# Designing an antibody against ribosomal protein uL24

The target is large ribosomal subunit protein uL24 from the PVC group: MKMHVKRGDTVLVLSGADAGKTGKVLQVFPSQARAIVEGIRQVTRHLRKSQDYPKGAIIKKEAPLHVSKLKRQASAAKSVPPRPEKKAK

The starting antibody Fv, its heavy chain (HC) and light chain (LC) each numbered sequentially, is: VH: QVHLQQSGAELLRPGTSVKMSCKASGYTFTDYTMGWTKQRPGHGLEWIGDIDPDDGQINYNEKFKGKATLTADKSSSTAYMQFSSLTSEDSAIYYCARGRVPTGSYHGMAYWGQGTSVTVSS VL: DIILTQDELSNPVTSGESVSISCRSSKSVQDIDGLNELNWFLQRPGQSPQLLIYLASFRHSGVSDRFSGSGSGTDFTLEISRVKAEDVGVYYCQQSRSFPFTFGGGTKLEIK

Folding the sequences together gives this model.
């Protein structure tokens, strides 16, 4: 499936509870027309005990959302060199 | 500007306790998880745990459960870590650090305090 | 606990060279969504750690494009091109896939 957003793009959320927010696309799922956007649609999960969480856990992670809710924004596709930093404040 | 200011160095006797602080400024304190890390020479970095200052939810590394107590004071934008029953193994530099994105994302700790040096002498 | 293993660099690096730093995980750090919860930090002498790379390959804001991360599952690499004096320090990988979060033992970078 052809997607208008790809991993690493900066997108604007067009609708829903996070409308008006922007974030970086962390993952795409072309067959579902969905993407994970950093900081968007964060869902609280109450995880049962498992190998990964032996005591269980409560975590927040981004859930996938449909790409029709996303608009790719112009972004700095290349990283710039780190700005010279003053000694830590 | 995000800034995490930690309390000063501590010299303590075995069997006592210590409470160190991490004062946050430059952002909304309750929007971000605050994590704590121990650094001993020769032992690298160890994650102690983290706290969500909004609801007080805490995740501890089991190794430090019962040893460390994490708290947060919304009114002063300050996170605290208390260690009990100090031994020489607790001599280390302790860092607080804030996550990259709001609401406790685990995509790396981007902003670090300067560290609090704790020395437990016999 | 997930154990992260980092190899030592055998010799100081010549300024301007490229270097690769490895991190191997005892268990996959890839989550159900395919995200690799593996982060890279630099700790310069006398300083706090600073985040370089998150989710295996994303550069943190303000980090030079001389740093790049790659890998998946259990094997990860941090590449540093055109090494400069300011790159001296200890590089740590850290997993945030499973509690307790854990760090690698560190890889010291020195310049001759």
């Amino acid at each position: 499936m052809k997607m208008h957003v790809k991993r690493g793009d900066t997108v604007l959320v067009l609708s829903g509870a996070d409308a008006g927010k922007t974030g970086k696309v962390l993952q795409v799922f072309p067959s579902q027309a969905r993407a994970i956007v950093e900081g968007i649609r964060q869902v609280t999960r109450h995880l049962r005990k498992s190998q990964d969480y032996p005591k269980g856990a409560i975590i927040k992670k981004e859930a996938p959302l449909h790409v029709s809710k996303l608009k790719r924004q112009a972004s700095a596709a290349k990283s710039v060199p780190p700005r010279p930093e003053k000694k830590a404040k | 500007q995000v800034h995490l200011q930690q309390s000063g160095a501590e010299l303590l006797r075995p069997g006592t306790s210590v409470k160190m602080s991490c004062k946050a400024s430059g952002y909304t304190f309750t929007d971000y998880t605050m994590g704590w890390t121990k650094q001993r020479p020769g032992h690298g970095l160890e994650w102690i745990g983290d706290i969500d200052p909004d609801d007080g939810q805490i995740n501890y590394n089991e190794k430090f459960k019962g040893k460390a107590t994490l708290t947060a004071d919304k009114s002063s934008s300050t996170a605290y870590m208390q260690f009990s029953s100090l031994t020489s193994e607790d001599s280390a530099i302790y860092y607080c650090a804030r996550g990259r994105v709001p609401t406790g994302s685990y995509h790396g700790m981007a902003y670090w305090g300067q560290g609090t040096s704790v020395t437990v002498s016999s | 606990d997930i154990i992260l293993t980092q190899d030592e660099l055998s010799n100081p690096v010549t300024s301007g060279e490229s270097v690769s730093i490895s991190c191997r995980s005892s268990k996959s750090v890839q989550d159900i969504d395919g995200l690799n919860e593996l982060n890279w930090f630099l700790q310069r002498p006398g300083q706090s750690p600073q985040l370089l790379i998150y989710l295996a390959s994303f550069r943190h804001s303000g980090v030079s494009d001389r740093f790049s991360g790659s890998g998946s599952g259990t094997d990860f690499t941090l590449e540093i091109s055109r090494v400069k004096a300011e790159d001296v320090g200890v590089y740590y990988c850290q997993q945030s896939r499973s509690f307790p979060f854990t760090f690698g033992g560190g890889t010291k970078l020195e310049i001759k």

All structures and binding outcomes here come from computation, and none has been measured.

## Heavy-chain loops, CDR-L2 and CDR-L3

What happens if we make HC D31E in CDR-H1 and HC Q57H in CDR-H2? Predicted binding is much weaker. HC D31 has no steady contact and HC Q57 only grazes target I58, yet the variant cannot be placed on the target with confidence. Such sparse contacts do not explain the loss. The starting design remains our baseline, the design that each step is edited from and compared with.

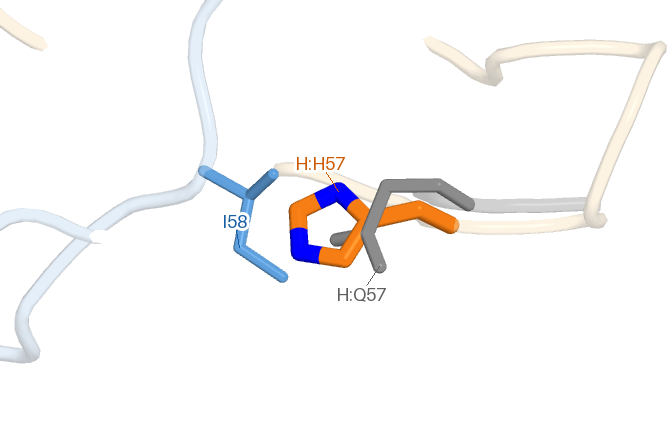
HC Q57H beside target I58, with the variant laid onto the earlier pose, the old side chain gray, the new one orange and the target blue. Each close-up shows one of several predicted models, with close polar atoms joined by dashes; the text goes by what most predictions agree on, which may be fewer bonds.

How does the design fare with LC L55F in CDR-L2 and LC S98D in CDR-L3? It is expected to be a far weaker binder, and no reliable pose emerges. In the baseline, LC L55 packs against target L26, and LC S98 hydrogen-bonds to target D52. Phenylalanine may crowd the first site, and aspartate would put like charges together at the second. Either could be responsible, and neither is kept.

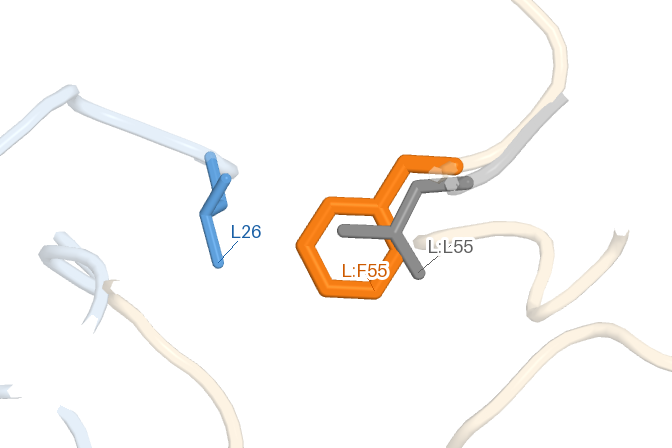
LC L55F near target L26, with the variant laid onto the earlier pose.

What about LC S98Y alone? Predicted binding is again much weaker, with no trustworthy pose, so the serine stays. This step isolates the position. Serine both rests against target D52 and hydrogen-bonds to it. Tyrosine also has a hydroxyl, but carries it at the end of a large ring, which suggests that the site needs a short donor.

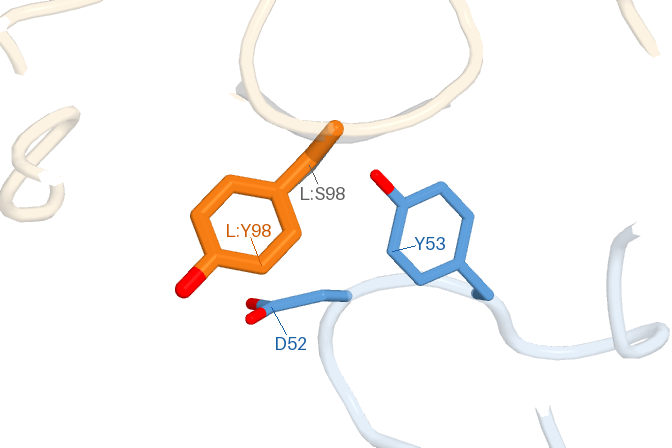
LC S98Y near target D52 and Y53, with the variant laid onto the earlier pose.

What follows from HC D52G in CDR-H2, together with HC P102G and HC Y106S in CDR-H3? Predicted binding is about the same. Position 52 has no steady contact either way, position 102 gives up its backbone hydrogen bond to target Q42, and the light touch of position 106 moves from target I59 to K60. LC F99 also loses its backbone bond with target D52. In exchange, HC D54 and D55 form salt bridges with target K60, and HC T103 leans on that lysine. Gains and losses seem to cancel, and the baseline stands.

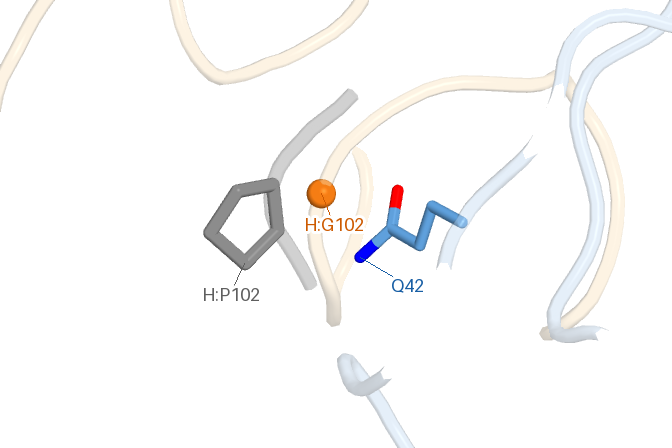
HC P102G beside target Q42.

## Around CDR-L1

Suppose we make LC D31S and LC D33G, both in CDR-L1: what then? The variant is expected to be a weaker binder. LC D31 loses its salt bridge with target K61. LC D33, which has a backbone hydrogen bond to target Q27 and lies against F29 and I36, becomes a glycine that hardly reaches them. The pose shifts, bringing HC E62 against target K55, but this apparently cannot offset two lost holds. We keep neither edit.

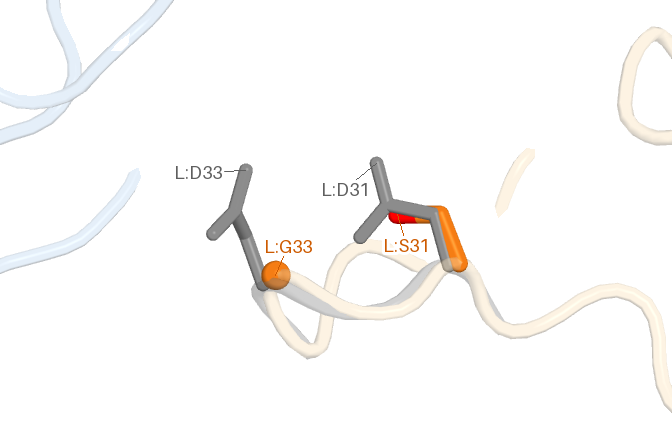
LC D33G and LC D31S, with the old binder laid onto the new pose and no target residue close enough to be drawn.

What does LC E37Y do in the same loop? It leaves predicted binding essentially unchanged. The glutamate's salt bridge with target K61 gives way to tyrosine packing, plausible because much of a lysine side chain is hydrocarbon. HC Y106 also settles against target K61, HC T103 against Q42 and HC E62 against K55, while LC D33 leaves target I36. The salt bridge looks replaceable, but the exchange earns no place in the baseline.

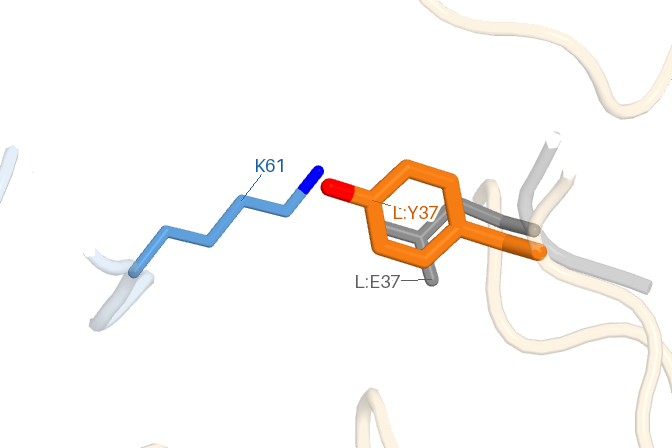
LC E37Y beside target K61.

And if we combine HC G108A in CDR-H3, LC D33F in CDR-L1 and LC H60D in CDR-L2? Predicted binding is stronger, and all three edits enter the baseline. LC F33 retains the backbone bond to target Q27 and covers F29, I36 and now P64, a nonpolar patch that should suit an aromatic ring better than a carboxylate. The other two positions have no steady contact before or after, though they could act indirectly, so we cannot credit the phenylalanine alone.

The pose also shifts. HC Y106 now packs against target L26 and E62, LC K27 hydrogen-bonds to target Q51, and HC H107 loses its bond to target E62.

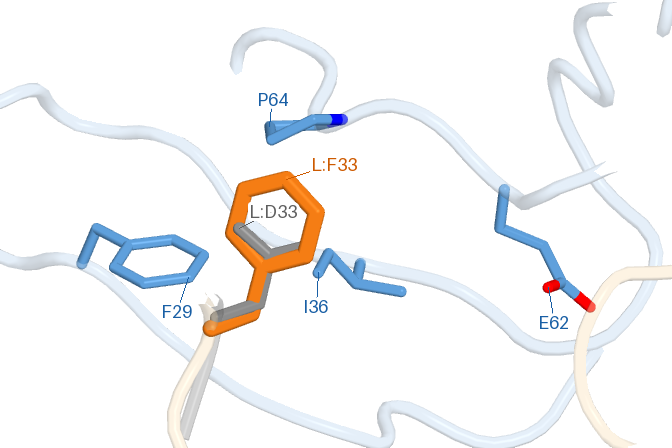
LC D33F with target F29, I36, E62 and P64.

From this baseline, where do HC D52G, HC S105I in CDR-H3 and LC F33G take us? To weaker predicted binding, so none is retained. In the current pose HC D52 forms a salt bridge with target K60, and HC S105 hydrogen-bonds to target E62. Both contacts vanish. LC G33 holds its backbone bond to target Q27 but leaves the nonpolar patch uncovered, and packing on target L26 and Q27 thins as well. Notice that HC D52G now removes an interaction it did not remove earlier: what an edit takes away depends on the pose.

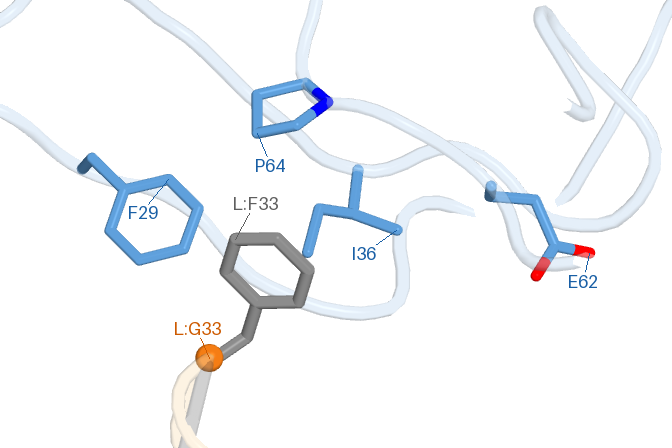
LC F33G with target F29, I36, E62 and P64.

What of the neighboring CDR-L1 edit, LC G34D? The variant is expected to bind about as well as the baseline, which stays. Glycine and aspartate both merely brush target Q27, so the new charge finds no partner. Elsewhere HC S105 gains a hydrogen bond to the backbone of target K60, while HC Y106 leaves target L26.

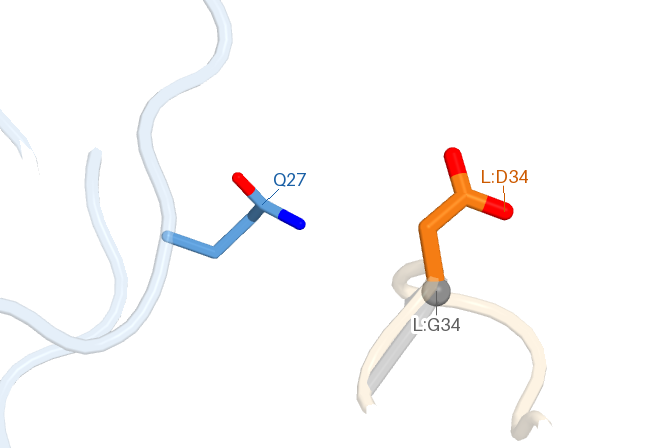
LC G34D beside target Q27.

## CDR-L2 and the neighboring loops

How do HC T28N in CDR-H1 and LC Y54N in the framework turn out? Predicted binding is weaker, and both are set aside. HC position 28 makes no steady contact in either form. LC Y54 both packs against target E38 and hydrogen-bonds to it, whereas the shorter asparagine scarcely reaches it. That is the likelier cause, despite new packing of LC L35 on target I36 and LC F99 on target A57. Framework residues can belong to the interface too.

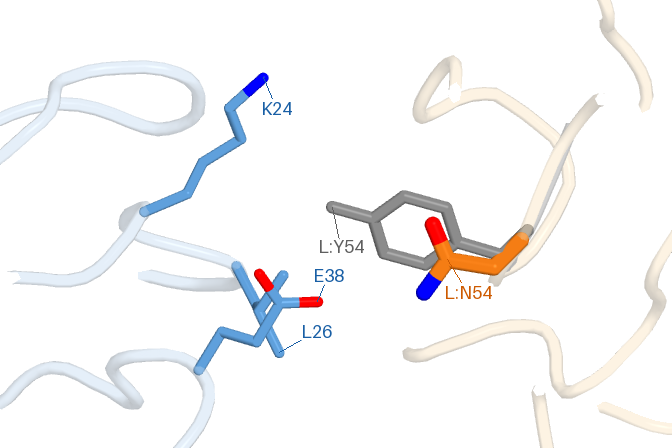
LC Y54N with target K24, L26 and E38.

Now take HC D52Y with LC F58D in CDR-L2: what should we expect? A weaker binder, by prediction, so the baseline holds. LC F58 lies across target R7, K24 and L26, and aspartate trades that packing for salt bridges with R7 and K24. Meanwhile HC Y52 loses the salt bridge with target K60, and LC K27 loses its bonds to target Q51 and D52. The two new salt bridges evidently do not cover these losses, perhaps because exposed charges are already well satisfied by water.

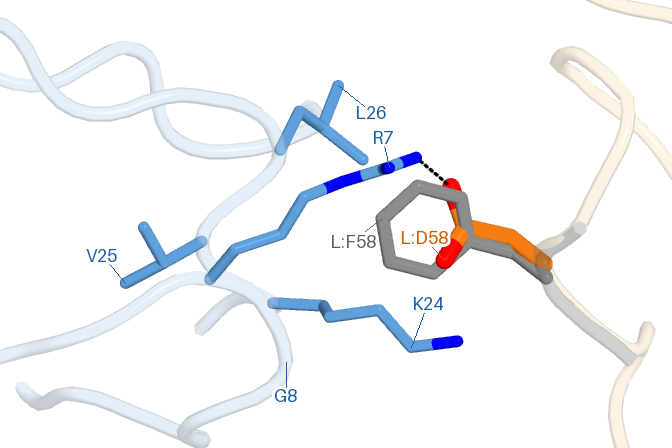
LC F58D with target R7, K24 and L26.

What comes of HC V101Y in CDR-H3 paired with LC S98H? Predicted binding is weaker, and we drop both. The tyrosine extends the valine's packing on target E38 to G39. The histidine still touches target D52 but lacks the serine's hydrogen bond, and LC K27 lets go of target Q51. Although the edits are not separated, the result fits the idea that LC position 98 prefers a small donor.

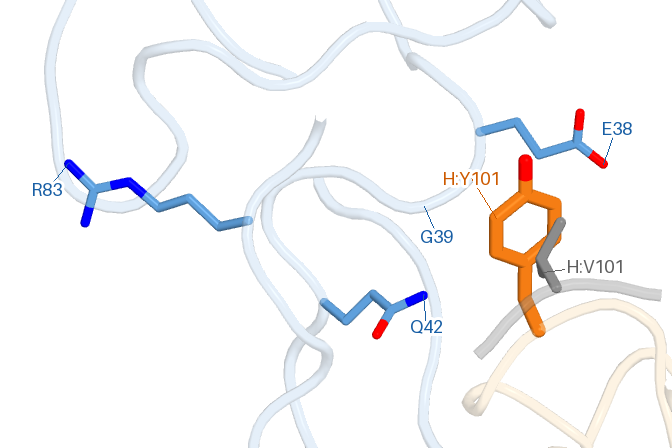
HC V101Y with target E38, G39 and Q42.

How about three heavy-chain edits, HC D31F, HC D52L and HC S105N? This variant is expected to be a weaker binder and is not carried forward. Position 31 loses only a glancing contact with target K87, and HC N105 preserves the hydrogen bond to target E62. Leucine, however, cannot form a salt bridge with target K60. Every replacement of HC D52 in this pose accompanies weaker predicted binding, though always alongside other edits. Here LC K27 also loses target Q51, and LC L35 loses target Q27.

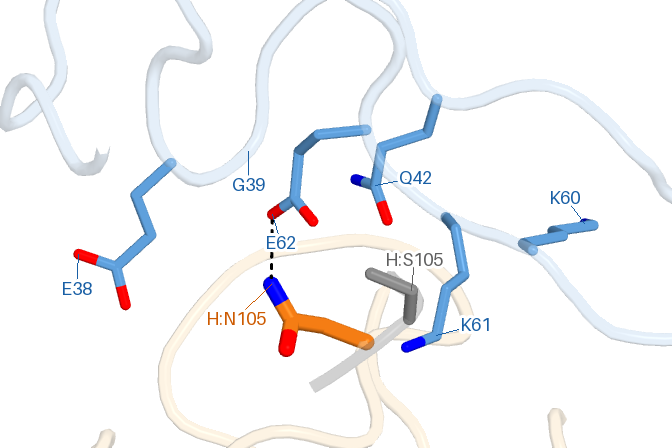
HC S105N with target Q42, K60, K61 and E62.

What if we make LC L35F in CDR-L1 and LC L55V in CDR-L2? Predicted binding is far weaker, with no dependable pose, so the leucines stay. Both pack against target L26, and LC L35 also meets target Q27. The replacements are still hydrophobic, but one is larger and the other smaller. Together with the earlier LC L55F variant, this suggests that shape matters around target L26, although neither leucine is tested alone.

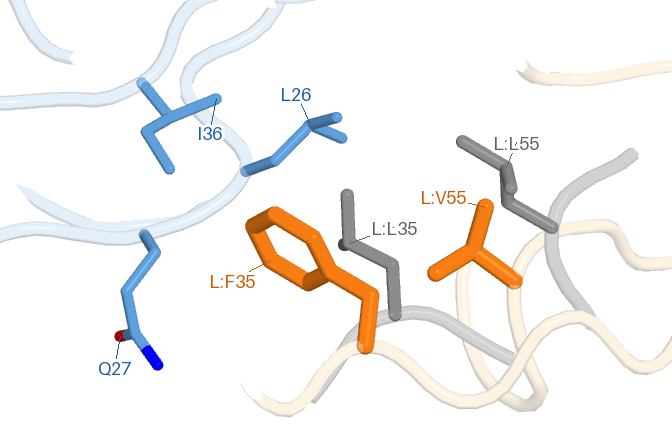
LC L35F and LC L55V near target L26, Q27 and I36.

## CDR-H2, CDR-H3 and the light-chain aromatics

What does the single CDR-H2 edit HC N59H bring? The design is expected to be a stronger binder, and it becomes the baseline. Asparagine only skims target I58, while histidine hydrogen-bonds to its backbone, probably because the ring presents a donor at a better reach and angle. The pose shifts and LC F99 packs against target A57. That packing also appears in variants with weaker predicted binding, so the new hydrogen bond is the more persuasive explanation.

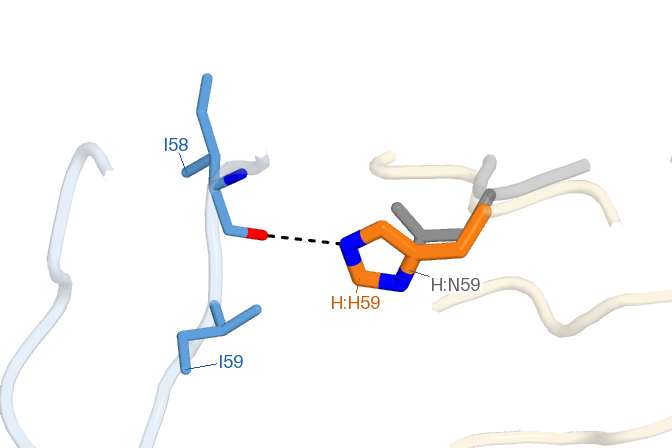
HC N59H beside target I58 and I59.

What do we get from LC F33L with LC F58Y? Weaker predicted binding, and both phenylalanines remain. Leucine keeps the contacts with target Q27, F29 and I36 but misses P64. Tyrosine still packs against target K24 and L26, adding hydrogen bonds to R7 and the L26 backbone, and LC R97 gains a backbone bond to target Y53. However, LC S57 loses its bond to target R7, and HC R100 comes close to the like charge of target K24. Reduced packing and this repulsion may outweigh the added bonds.

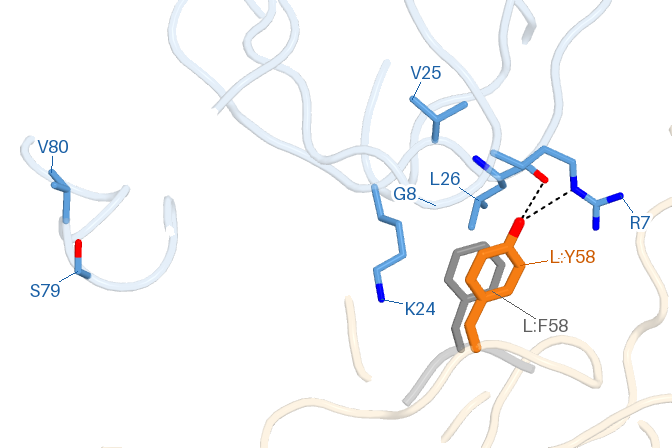
LC F58Y with target R7, K24 and L26.

And the adjacent CDR-H3 edits HC T103G and HC G104N? Predicted binding is stronger, and both join the baseline. Position 103 gives up a backbone hydrogen bond to target Q42 and now just grazes Q42 and K60. Position 104, which had only those faint contacts, gains a hydrogen bond to target E62. Moving the glycine may let the loop turn so that the asparagine's amide meets the carboxylate, but the effect belongs to the pair.

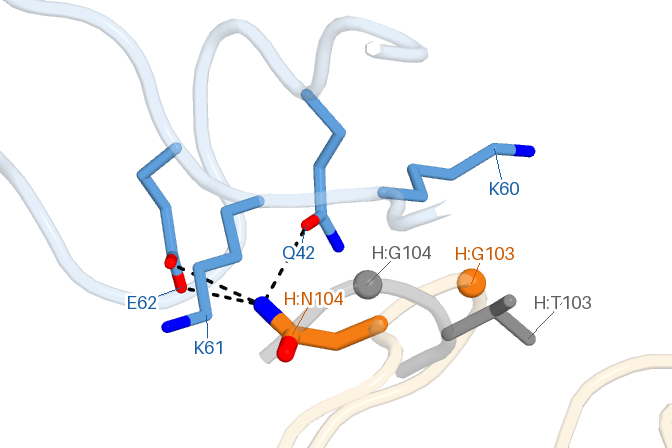
HC G104N and HC T103G with target Q42, K60, K61 and E62.

## What uL24 wants from a binder

The best design carries HC N59H, T103G, G104N and G108A with LC D33F and H60D. It has a confidently modelled interface and is expected to be a much stronger binder than the starting antibody.

Its sequence is: VH: QVHLQQSGAELLRPGTSVKMSCKASGYTFTDYTMGWTKQRPGHGLEWIGDIDPDDGQIHYNEKFKGKATLTADKSSSTAYMQFSSLTSEDSAIYYCARGRVPGNSYHAMAYWGQGTSVTVSS VL: DIILTQDELSNPVTSGESVSISCRSSKSVQDIFGLNELNWFLQRPGQSPQLLIYLASFRDSGVSDRFSGSGSGTDFTLEISRVKAEDVGVYYCQQSRSFPFTFGGGTKLEIK

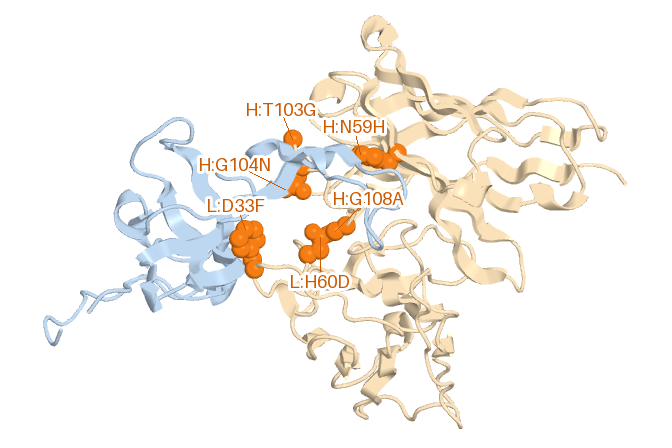
The whole final complex, with the target pale blue, the binder pale orange and the side chains that differ from the start as orange spheres.

On the light chain, the predictions favor well-fitted nonpolar side chains: phenylalanine at LC 33 over target F29, I36 and P64, leucines at LC 35 and 55 around target L26, and phenylalanine at LC 58 across target R7, K24 and L26. They also favor a small serine at LC 98, which holds target D52 alongside LC R97 and F99, and a tyrosine at LC 54, which meets target E38 alongside HC R100 and V101.

On the heavy chain, they favor well-placed hydrogen bonds: histidine at HC 59 for the backbone of target I58, and asparagine at HC 104, preceded by glycine, for target E62. HC S105 lies along the backbone of target K60.

The predictions argue against bulk at LC 98 and, less directly because those edits come in groups, against resizing the two leucines, shrinking the aromatic residues or trading their packing for salt bridges. An added polar contact seems most useful when the existing packing survives it.